# Fitting a helical minibinder to a DUF4126 surface

A surface that mixes hydrocarbon with polar groups poses a double problem: a binder must cover the greasy parts closely while leaving no buried polar group without a partner. Our example is a DUF4126 domain-containing protein from Chloroflexales.

Target sequence: MSAQDIKEGIQYALAFATAGAGTSFSIKAFIPLPAIDAVPQALIIKTMTHQIGQVYGYSNLKGLTAFAGILTGSGSGMKVASELASGLPIAGAGANAATSFALHMTTGISLIIVFELIQQQVITAEYIRNTTTSDITFLLGLASQILADVLRGNDGVEATLAAVAKFKVPSTISA

Starting binder, 80 residues: MTPEDKKALKKLAKKAKKLKKMVKNNASVEDLGELAKEVEKILEKHPESEEVQEFGYNLAAKIMIAIAKATIREKEEAAQ

In silico complex, binder last:
Amino acid sequence: MSAQDIKEGIQYALAFATAGAGTSFSIKAFIPLPAIDAVPQALIIKTMTHQIGQVYGYSNLKGLTAFAGILTGSGSGMKVASELASGLPIAGAGANAATSFALHMTTGISLIIVFELIQQQVITAEYIRNTTTSDITFLLGLASQILADVLRGNDGVEATLAAVAKFKVPSTISA
Amino acid sequence: MTPEDKKALKKLAKKAKKLKKMVKNNASVEDLGELAKEVEKILEKHPESEEVQEFGYNLAAKIMIAIAKATIREKEEAAQ
Repeated sequence: MSAQDIKEGIQYALAFATAGAGTSFSIKAFIPLPAIDAVPQALIIKTMTHQIGQVYGYSNLKGLTAFAGILTGSGSGMKVASELASGLPIAGAGANAATSFALHMTTGISLIIVFELIQQQVITAEYIRNTTTSDITFLLGLASQILADVLRGNDGVEATLAAVAKFKVPSTISA
Repeated sequence: MTPEDKKALKKLAKKAKKLKKMVKNNASVEDLGELAKEVEKILEKHPESEEVQEFGYNLAAKIMIAIAKATIREKEEAAQ
């Protein structure tokens, strides 16, 4: 169901944003991954996207990895990630690690929002291939609010459902 | 499934076995990173194969978990 899918998707985003093992994670024990530099960033983003997509059954949507790349590489995405990183309670991690964590988290949560919208038939997969800069900025803003909720110790489910409700568009515009 | 896809899946299965051995032997972050790059090359060569993509990205995820664990281990050893 949507709540379980959101929870599992957020857990995947957390796993990829941190050095921790995929079965347990503590926000207080955030560990920077300088060894992530041993792996191409494009592979990290594509792998995260695939794993979250598997939760929803959408890992093979056409254009999905390109969309994730836009979320991660946009100027709006970097600005959002930098602002979030400055407020993170992970002072021992260093600025670059905190920014990378925020960037991966907001990208992963943005994917979850889009997958929820597709699952609820508010948009179609065509949205992924036809996003605008305004869409990206709005989506990343919602994702940052959900990340703040997760960092306060919540599972992010209610915050994500609220964000999905704010993203409502007439069905005839979804393309 | 094409013969090319079956060949790629056999290569990925061999790399999955190699990963299991590497984890048991505490392989370095650098060696695990090289394995990830090998998997990426296979994924790039078969972008339209759902079977190769699914197997390959699941394997890439396991490699990245192994890299995270190896990173923690190497940091702890360096701090001694």

All structures and binding outcomes here come from computation, and none from measurement. Replacements are always in the binder, and the residues they touch are the target's. Each variant is built on and compared with the best design so far, and is set aside unless we say it is carried forward.

## Helices 2 and 3 at the target surface

We begin with Glu40Ile and Thr71Leu, where the original side chains rest against target Leu43 and Pro34, respectively. The pair is predicted to be strongly unfavorable for binding. No reliable pose emerges, so there are no contacts to explain the loss.

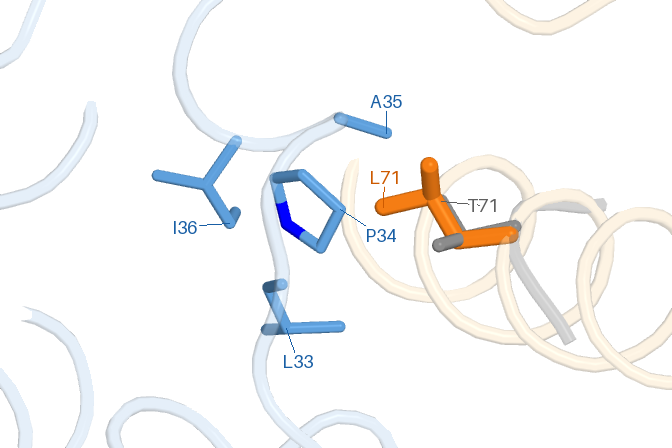
Thr71Leu near target Leu33 and Pro34, overlaid on the earlier pose, with the old side chain gray, the new orange and the target blue. The close-ups each come from a single predicted structure, whose polar contacts are dashed; a bond that most other predictions lack is treated as absent in the text.

Next, Glu40Ile accompanies Lys37Glu, which replaces a lysine lying on target Pro40. Against the starting baseline, they sharply lower predicted affinity. The pose is again uncertain. The shared Ile40 is a suspect, although it is never tested alone.

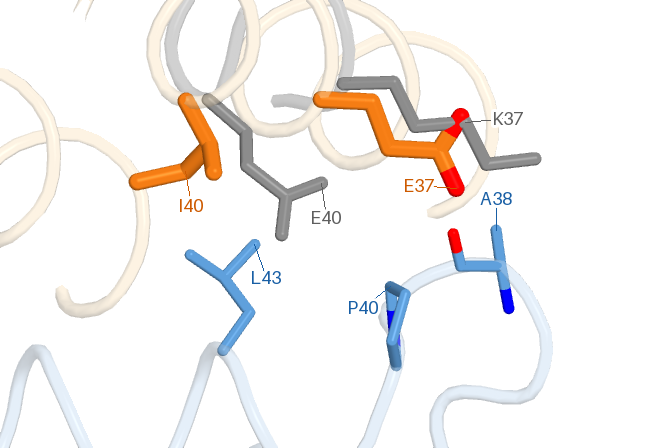
Glu40Ile and Lys37Glu near target Pro40 and Leu43.

On helix 3, Glu54 grazes target His50 and Gln54, while Asn58 hydrogen-bonds to target Gln51. Following Glu54Lys and Asn58Asp, the modelled complex shows greatly impaired binding. The binder shifts, Asp58 bonds to target Gln54, and Lys54 makes little contact. Fresh packing on target Thr18, Ala19 and Gly22 apparently fails to compensate.

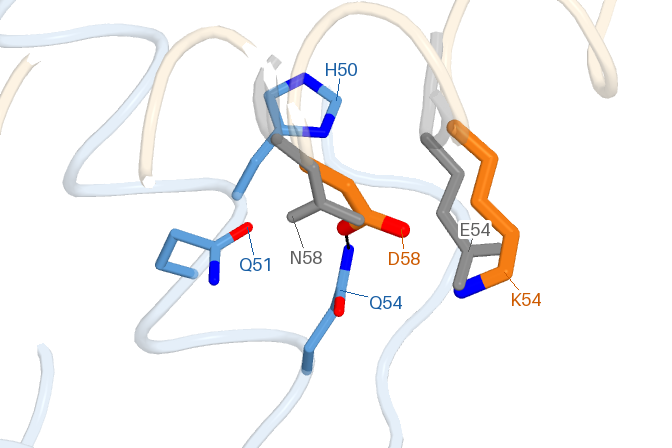
Asn58Asp and Glu54Lys beside target His50, Gln51 and Gln54.

Asn58Asp now joins Ile67Glu, at an isoleucine that brushes target Val39. Introduced together, they produce a large predicted loss in binding. No dependable pose results; placing a carboxylate beside hydrocarbon may be part of the cost.

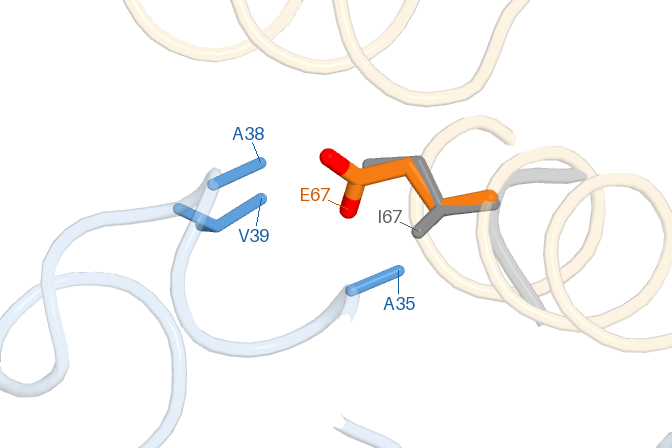
Ile67Glu near target Ala38 and Val39, overlaid on the earlier pose.

## The end of helix 3 and the helix 2 flank

Thr71 lies on target Pro34, and Lys75 has no steady partner. With Thr71Ile and Lys75Gln, predicted binding improves, and both are carried forward. In a shifted pose, Ile71 covers target Thr18, Gly22 and Thr23. Gln75 hydrogen-bonds to target Thr23 and the backbone of Ser24 and Ile31, while Glu54 gains a bond to target Gln54 and Asn58 loses its bond to Gln51. An amide can both donate and accept hydrogen bonds, which plausibly suits this loop, but the replacements share the credit.

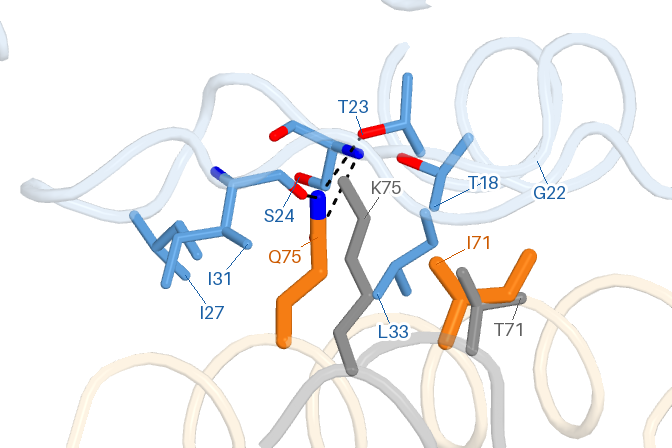
Lys75Gln and Thr71Ile by target Thr18, Thr23, Ser24 and Ile31, with the old binder overlaid on the new pose.

Leu43Ile and Glu44Asn alter a binder leucine that skims the target's own Leu43 and a glutamate with no lasting contact. The pair is predicted to be favorable for binding and is carried forward. Ile43 has no steady partner and Asn44 only grazes target Lys46, so the contacts leave this gain unexplained.

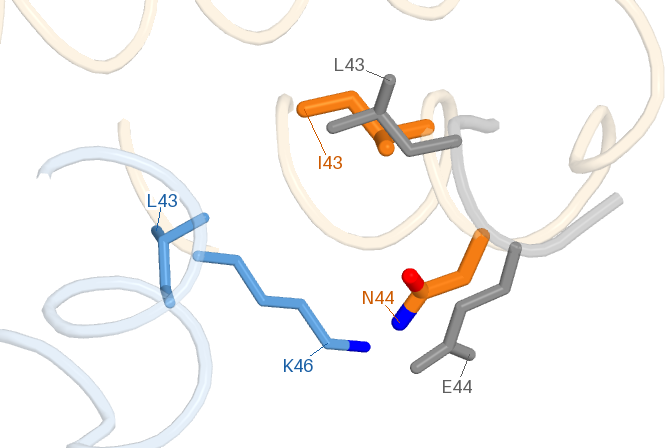
Leu43Ile and Glu44Asn opposite target Leu43 and Lys46.

## The central face

Glu54Arg replaces a hydrogen-bond partner of target His50 and Gln54, and Ala61Ile enlarges a residue fitted against target Phe16 and Gln51. Together they greatly lower predicted affinity. The binder finds no convincing placement, perhaps through crowding at 61 or charge reversal at 54.

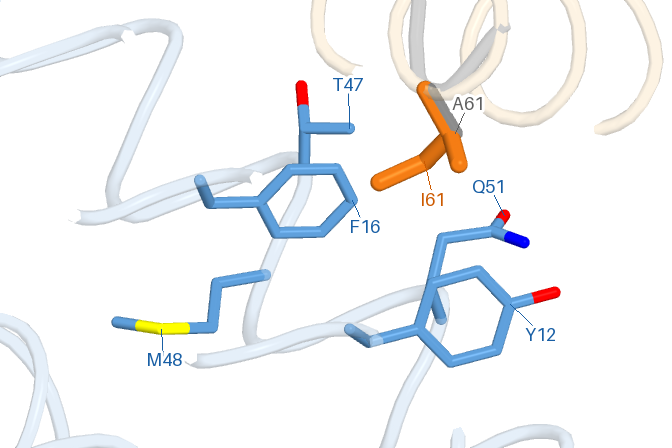
Ala61Ile near target Phe16, Thr47 and Gln51, overlaid on the earlier pose.

Lys37 rests on target Pro40, and Ile65 lightly touches target Tyr12 and Ala15. Following Lys37Ile and Ile65Met, the complex shows impaired predicted binding. Ile37 keeps the proline contact and Met65 packs more fully on both neighbors, so contacts alone do not account for the decline.

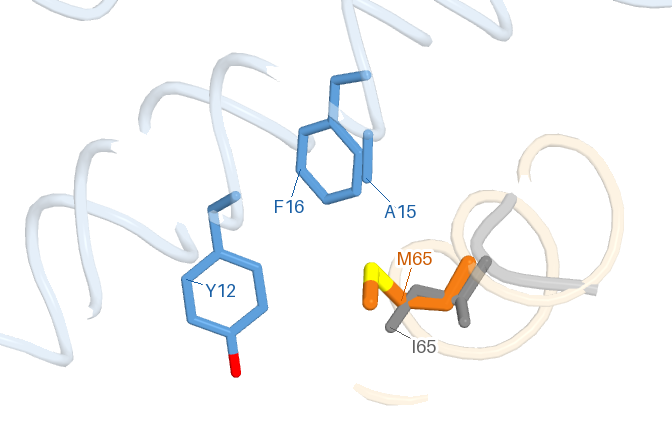
Ile65Met beside target Tyr12, Ala15 and Phe16.

Ile65Thr changes that same isoleucine, while Ala68Asn replaces a methyl group seated on target Ala15 and Thr18. They produce a large loss in computed binding. Thr65 loses steady contact and Asn68 retains only Thr18. Despite new packing elsewhere, Ala61 leaves target Phe16 and Met64 leaves Thr47. Polar groups probably suit this largely nonpolar patch poorly.

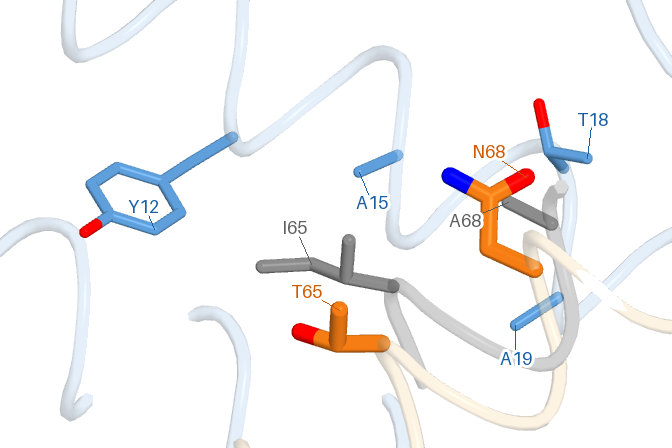
Ala68Asn and Ile65Thr facing target Tyr12, Ala15 and Thr18.

## Around the edges of the site

Consider Glu40Ser with Glu54Lys, replacing glutamates that pack on target Pro40 and Leu43 and bond to target His50 and Gln54, respectively. Predicted binding worsens markedly. Ser40 reaches only Leu43, Lys54 forms neither bond, and the pose shifts, weakening packing by Tyr57 and Ile71. Both glutamates may help hold the binder in register.

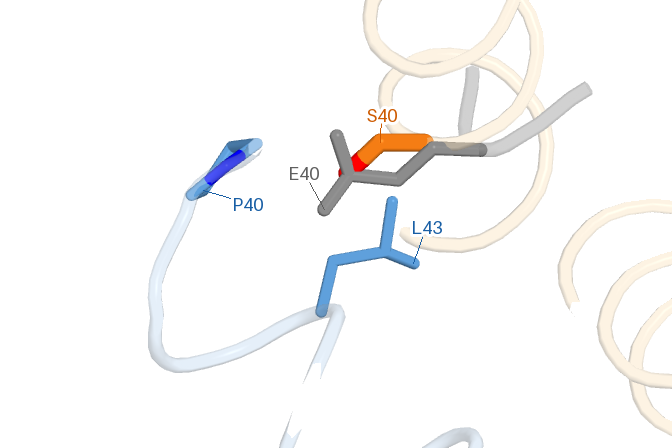
Glu40Ser beside target Pro40 and Leu43.

Ile71Leu and Gln75Ser alter the isoleucine on target Thr18, Gly22 and Thr23 and the glutamine that bonds to Thr23 and touches Ile27. The pair is predicted to be unfavorable for binding. Leu71 keeps the same partners, whereas Ser75 merely brushes the loop. Serine's short reach is the likelier cause.

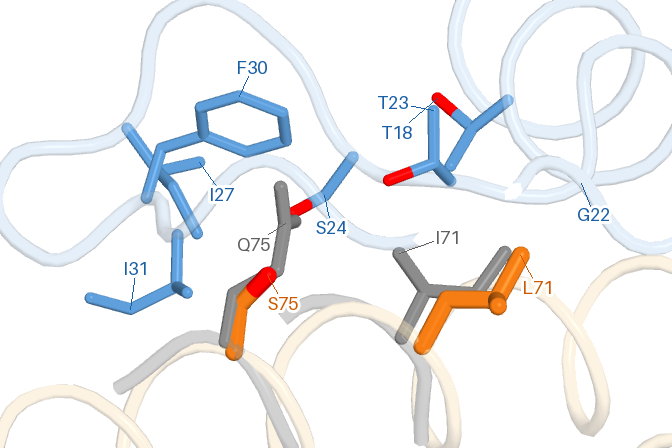
Ile71Leu and Gln75Ser near target Thr18, Thr23 and Ile27.

Ala36Ile enlarges a residue just touching target Leu43, and Glu40Ala trims the side chain on target Pro40 and Leu43. These steeply lower predicted affinity. The binder docks differently, with Ile36 on target Ile36 and Val39, and Ala40 on target Ala38. Moving bulk along helix 2 seems to undo the earlier fit.

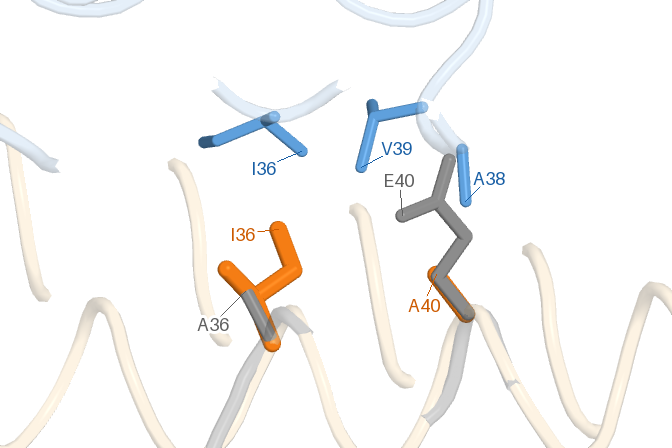
Glu40Ala and Ala36Ile by target Ile36, Ala38 and Val39, with the old binder overlaid on the new pose.

Ile67 sits on target Ala19, and Ala68 on target Ala15 and Thr18. Following Ile67Trp and Ala68Tyr, modelled binding is severely impaired. No trustworthy pose appears, probably because the helices approach too closely here to admit both aromatic residues.

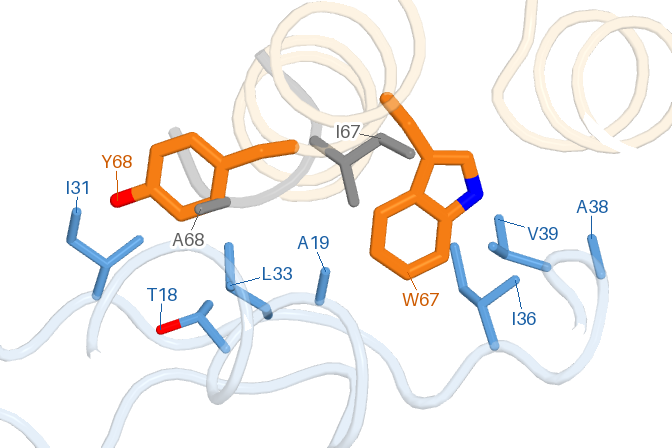
Ala68Tyr and Ile67Trp near target Thr18, Ala19 and Val39.

Glu54Lys and Asn58Asp return in the current background, where both original residues bond to target Gln54 and Glu54 also bonds to His50. They produce a predicted loss in binding. Lys54 bonds to Gln54, Asp58 to both partners, and Tyr57 gains target Leu61. The surviving bonds do not explain the loss, but suggest that charge placement matters too.

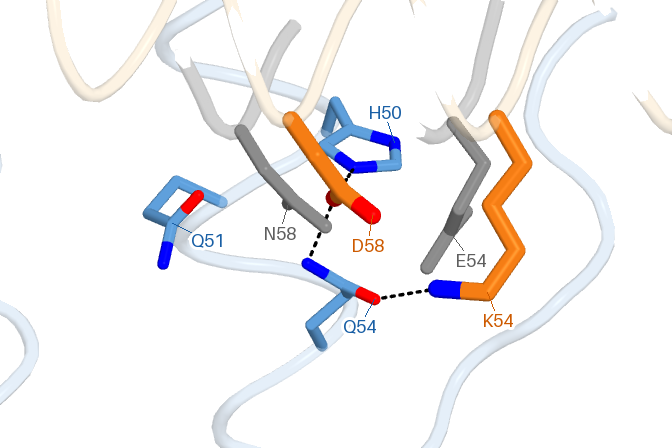
Asn58Asp and Glu54Lys beside target His50 and Gln54.

Now take Glu30Asn, at a residue touching target Ile36, with Glu40Arg, at the contact with target Pro40 and Leu43. Predicted binding worsens drastically, and the pose becomes uncertain. Arginine might be repelled by nearby target Lys46, although that would not explain the losses with neutral residues at 40.

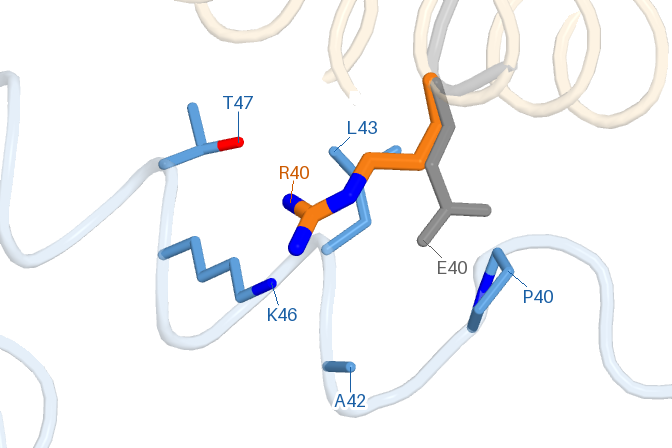
Glu40Arg near target Pro40, Leu43 and Lys46, overlaid on the earlier pose.

## Along helix 3

Met64 lies among target Phe16, Ala19, Leu43, Ile44 and Thr47, while Ile72 skims target Ser24, Ser26 and Ile27. Met64Ile with Ile72Glu is predicted to be favorable for binding, and both are carried forward. Ile64 packs on target Phe16, Val39, Ile44 and Thr47, and Glu72 stays peripheral. Ile65 settles on target Tyr12 and Gln75 bonds to the Ala29 backbone, although Ala61 leaves Phe16. A less flexible core residue and a more water-compatible rim could each contribute.

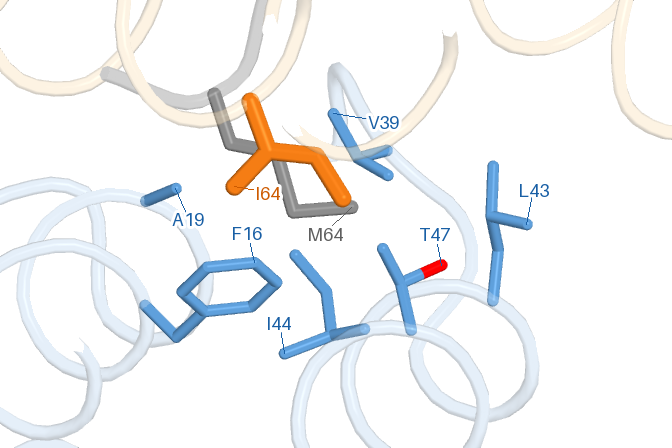
Met64Ile among target Phe16, Val39, Ile44 and Thr47.

Tyr57Gln removes a ring lying on target Lys46, Thr47 and His50, and Ile71Tyr replaces the residue on target Thr18, Gly22, Thr23 and Leu33. Together they sharply lower predicted affinity. Gln57 still packs and bonds to Thr47, but Tyr71 only grazes target Ile36, and Gln75 loses its bonds to Thr23 and Ala29. The ring at 71 probably disturbs the fit to the loop.

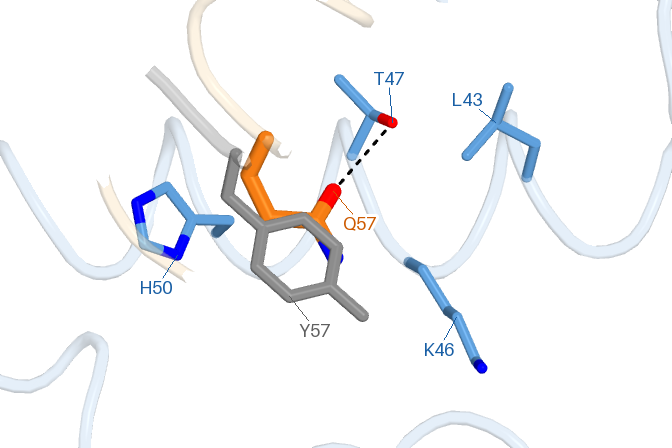
Tyr57Gln beside target Lys46, Thr47 and His50.

## What the site asks of a binder

The best design overall carries Leu43Ile, Glu44Asn, Met64Ile, Thr71Ile, Ile72Glu and Lys75Gln. It is predicted, with a confidently modelled interface, to bind far better than the start.

Final sequence: MTPEDKKALKKLAKKAKKLKKMVKNNASVEDLGELAKEVEKIINKHPESEEVQEFGYNLAAKIIIAIAKAIEREQEEAAQ

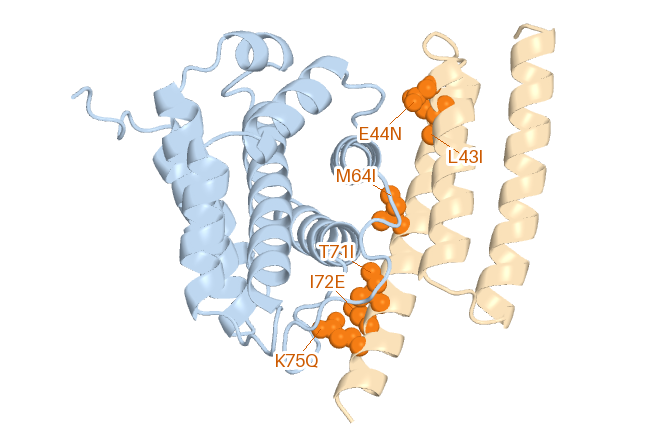
The final complex, with the target pale blue, the binder pale orange and side chains that differ from the start as orange spheres.

Because replacements come in pairs, preferences at single positions remain inferences. The predictions favor an aliphatic stripe on helix 3: Ile64 against target Phe16 and Ile44, Ile65 on Tyr12, Ile67 on Ala19, and Ile71 on Thr18 and the adjoining loop, with small alanines at 61 and 68.

Polar contacts flank this stripe. At one end, the predictions favor a long neutral amide, Gln75, reaching target Thr23 and the loop backbone. At the other, they favor Glu54 and Asn58 bonding to the target's His50 and Gln54 patch, with Tyr57 lying alongside. On helix 2, they favor keeping Lys37 and Glu40 against target Pro40 and Leu43.

The predictions argue against positive charge at 54, replacing Glu40, shortening Gln75, adding bulk at 61, and putting polar or aromatic residues at 67 and 68 or a ring at 71.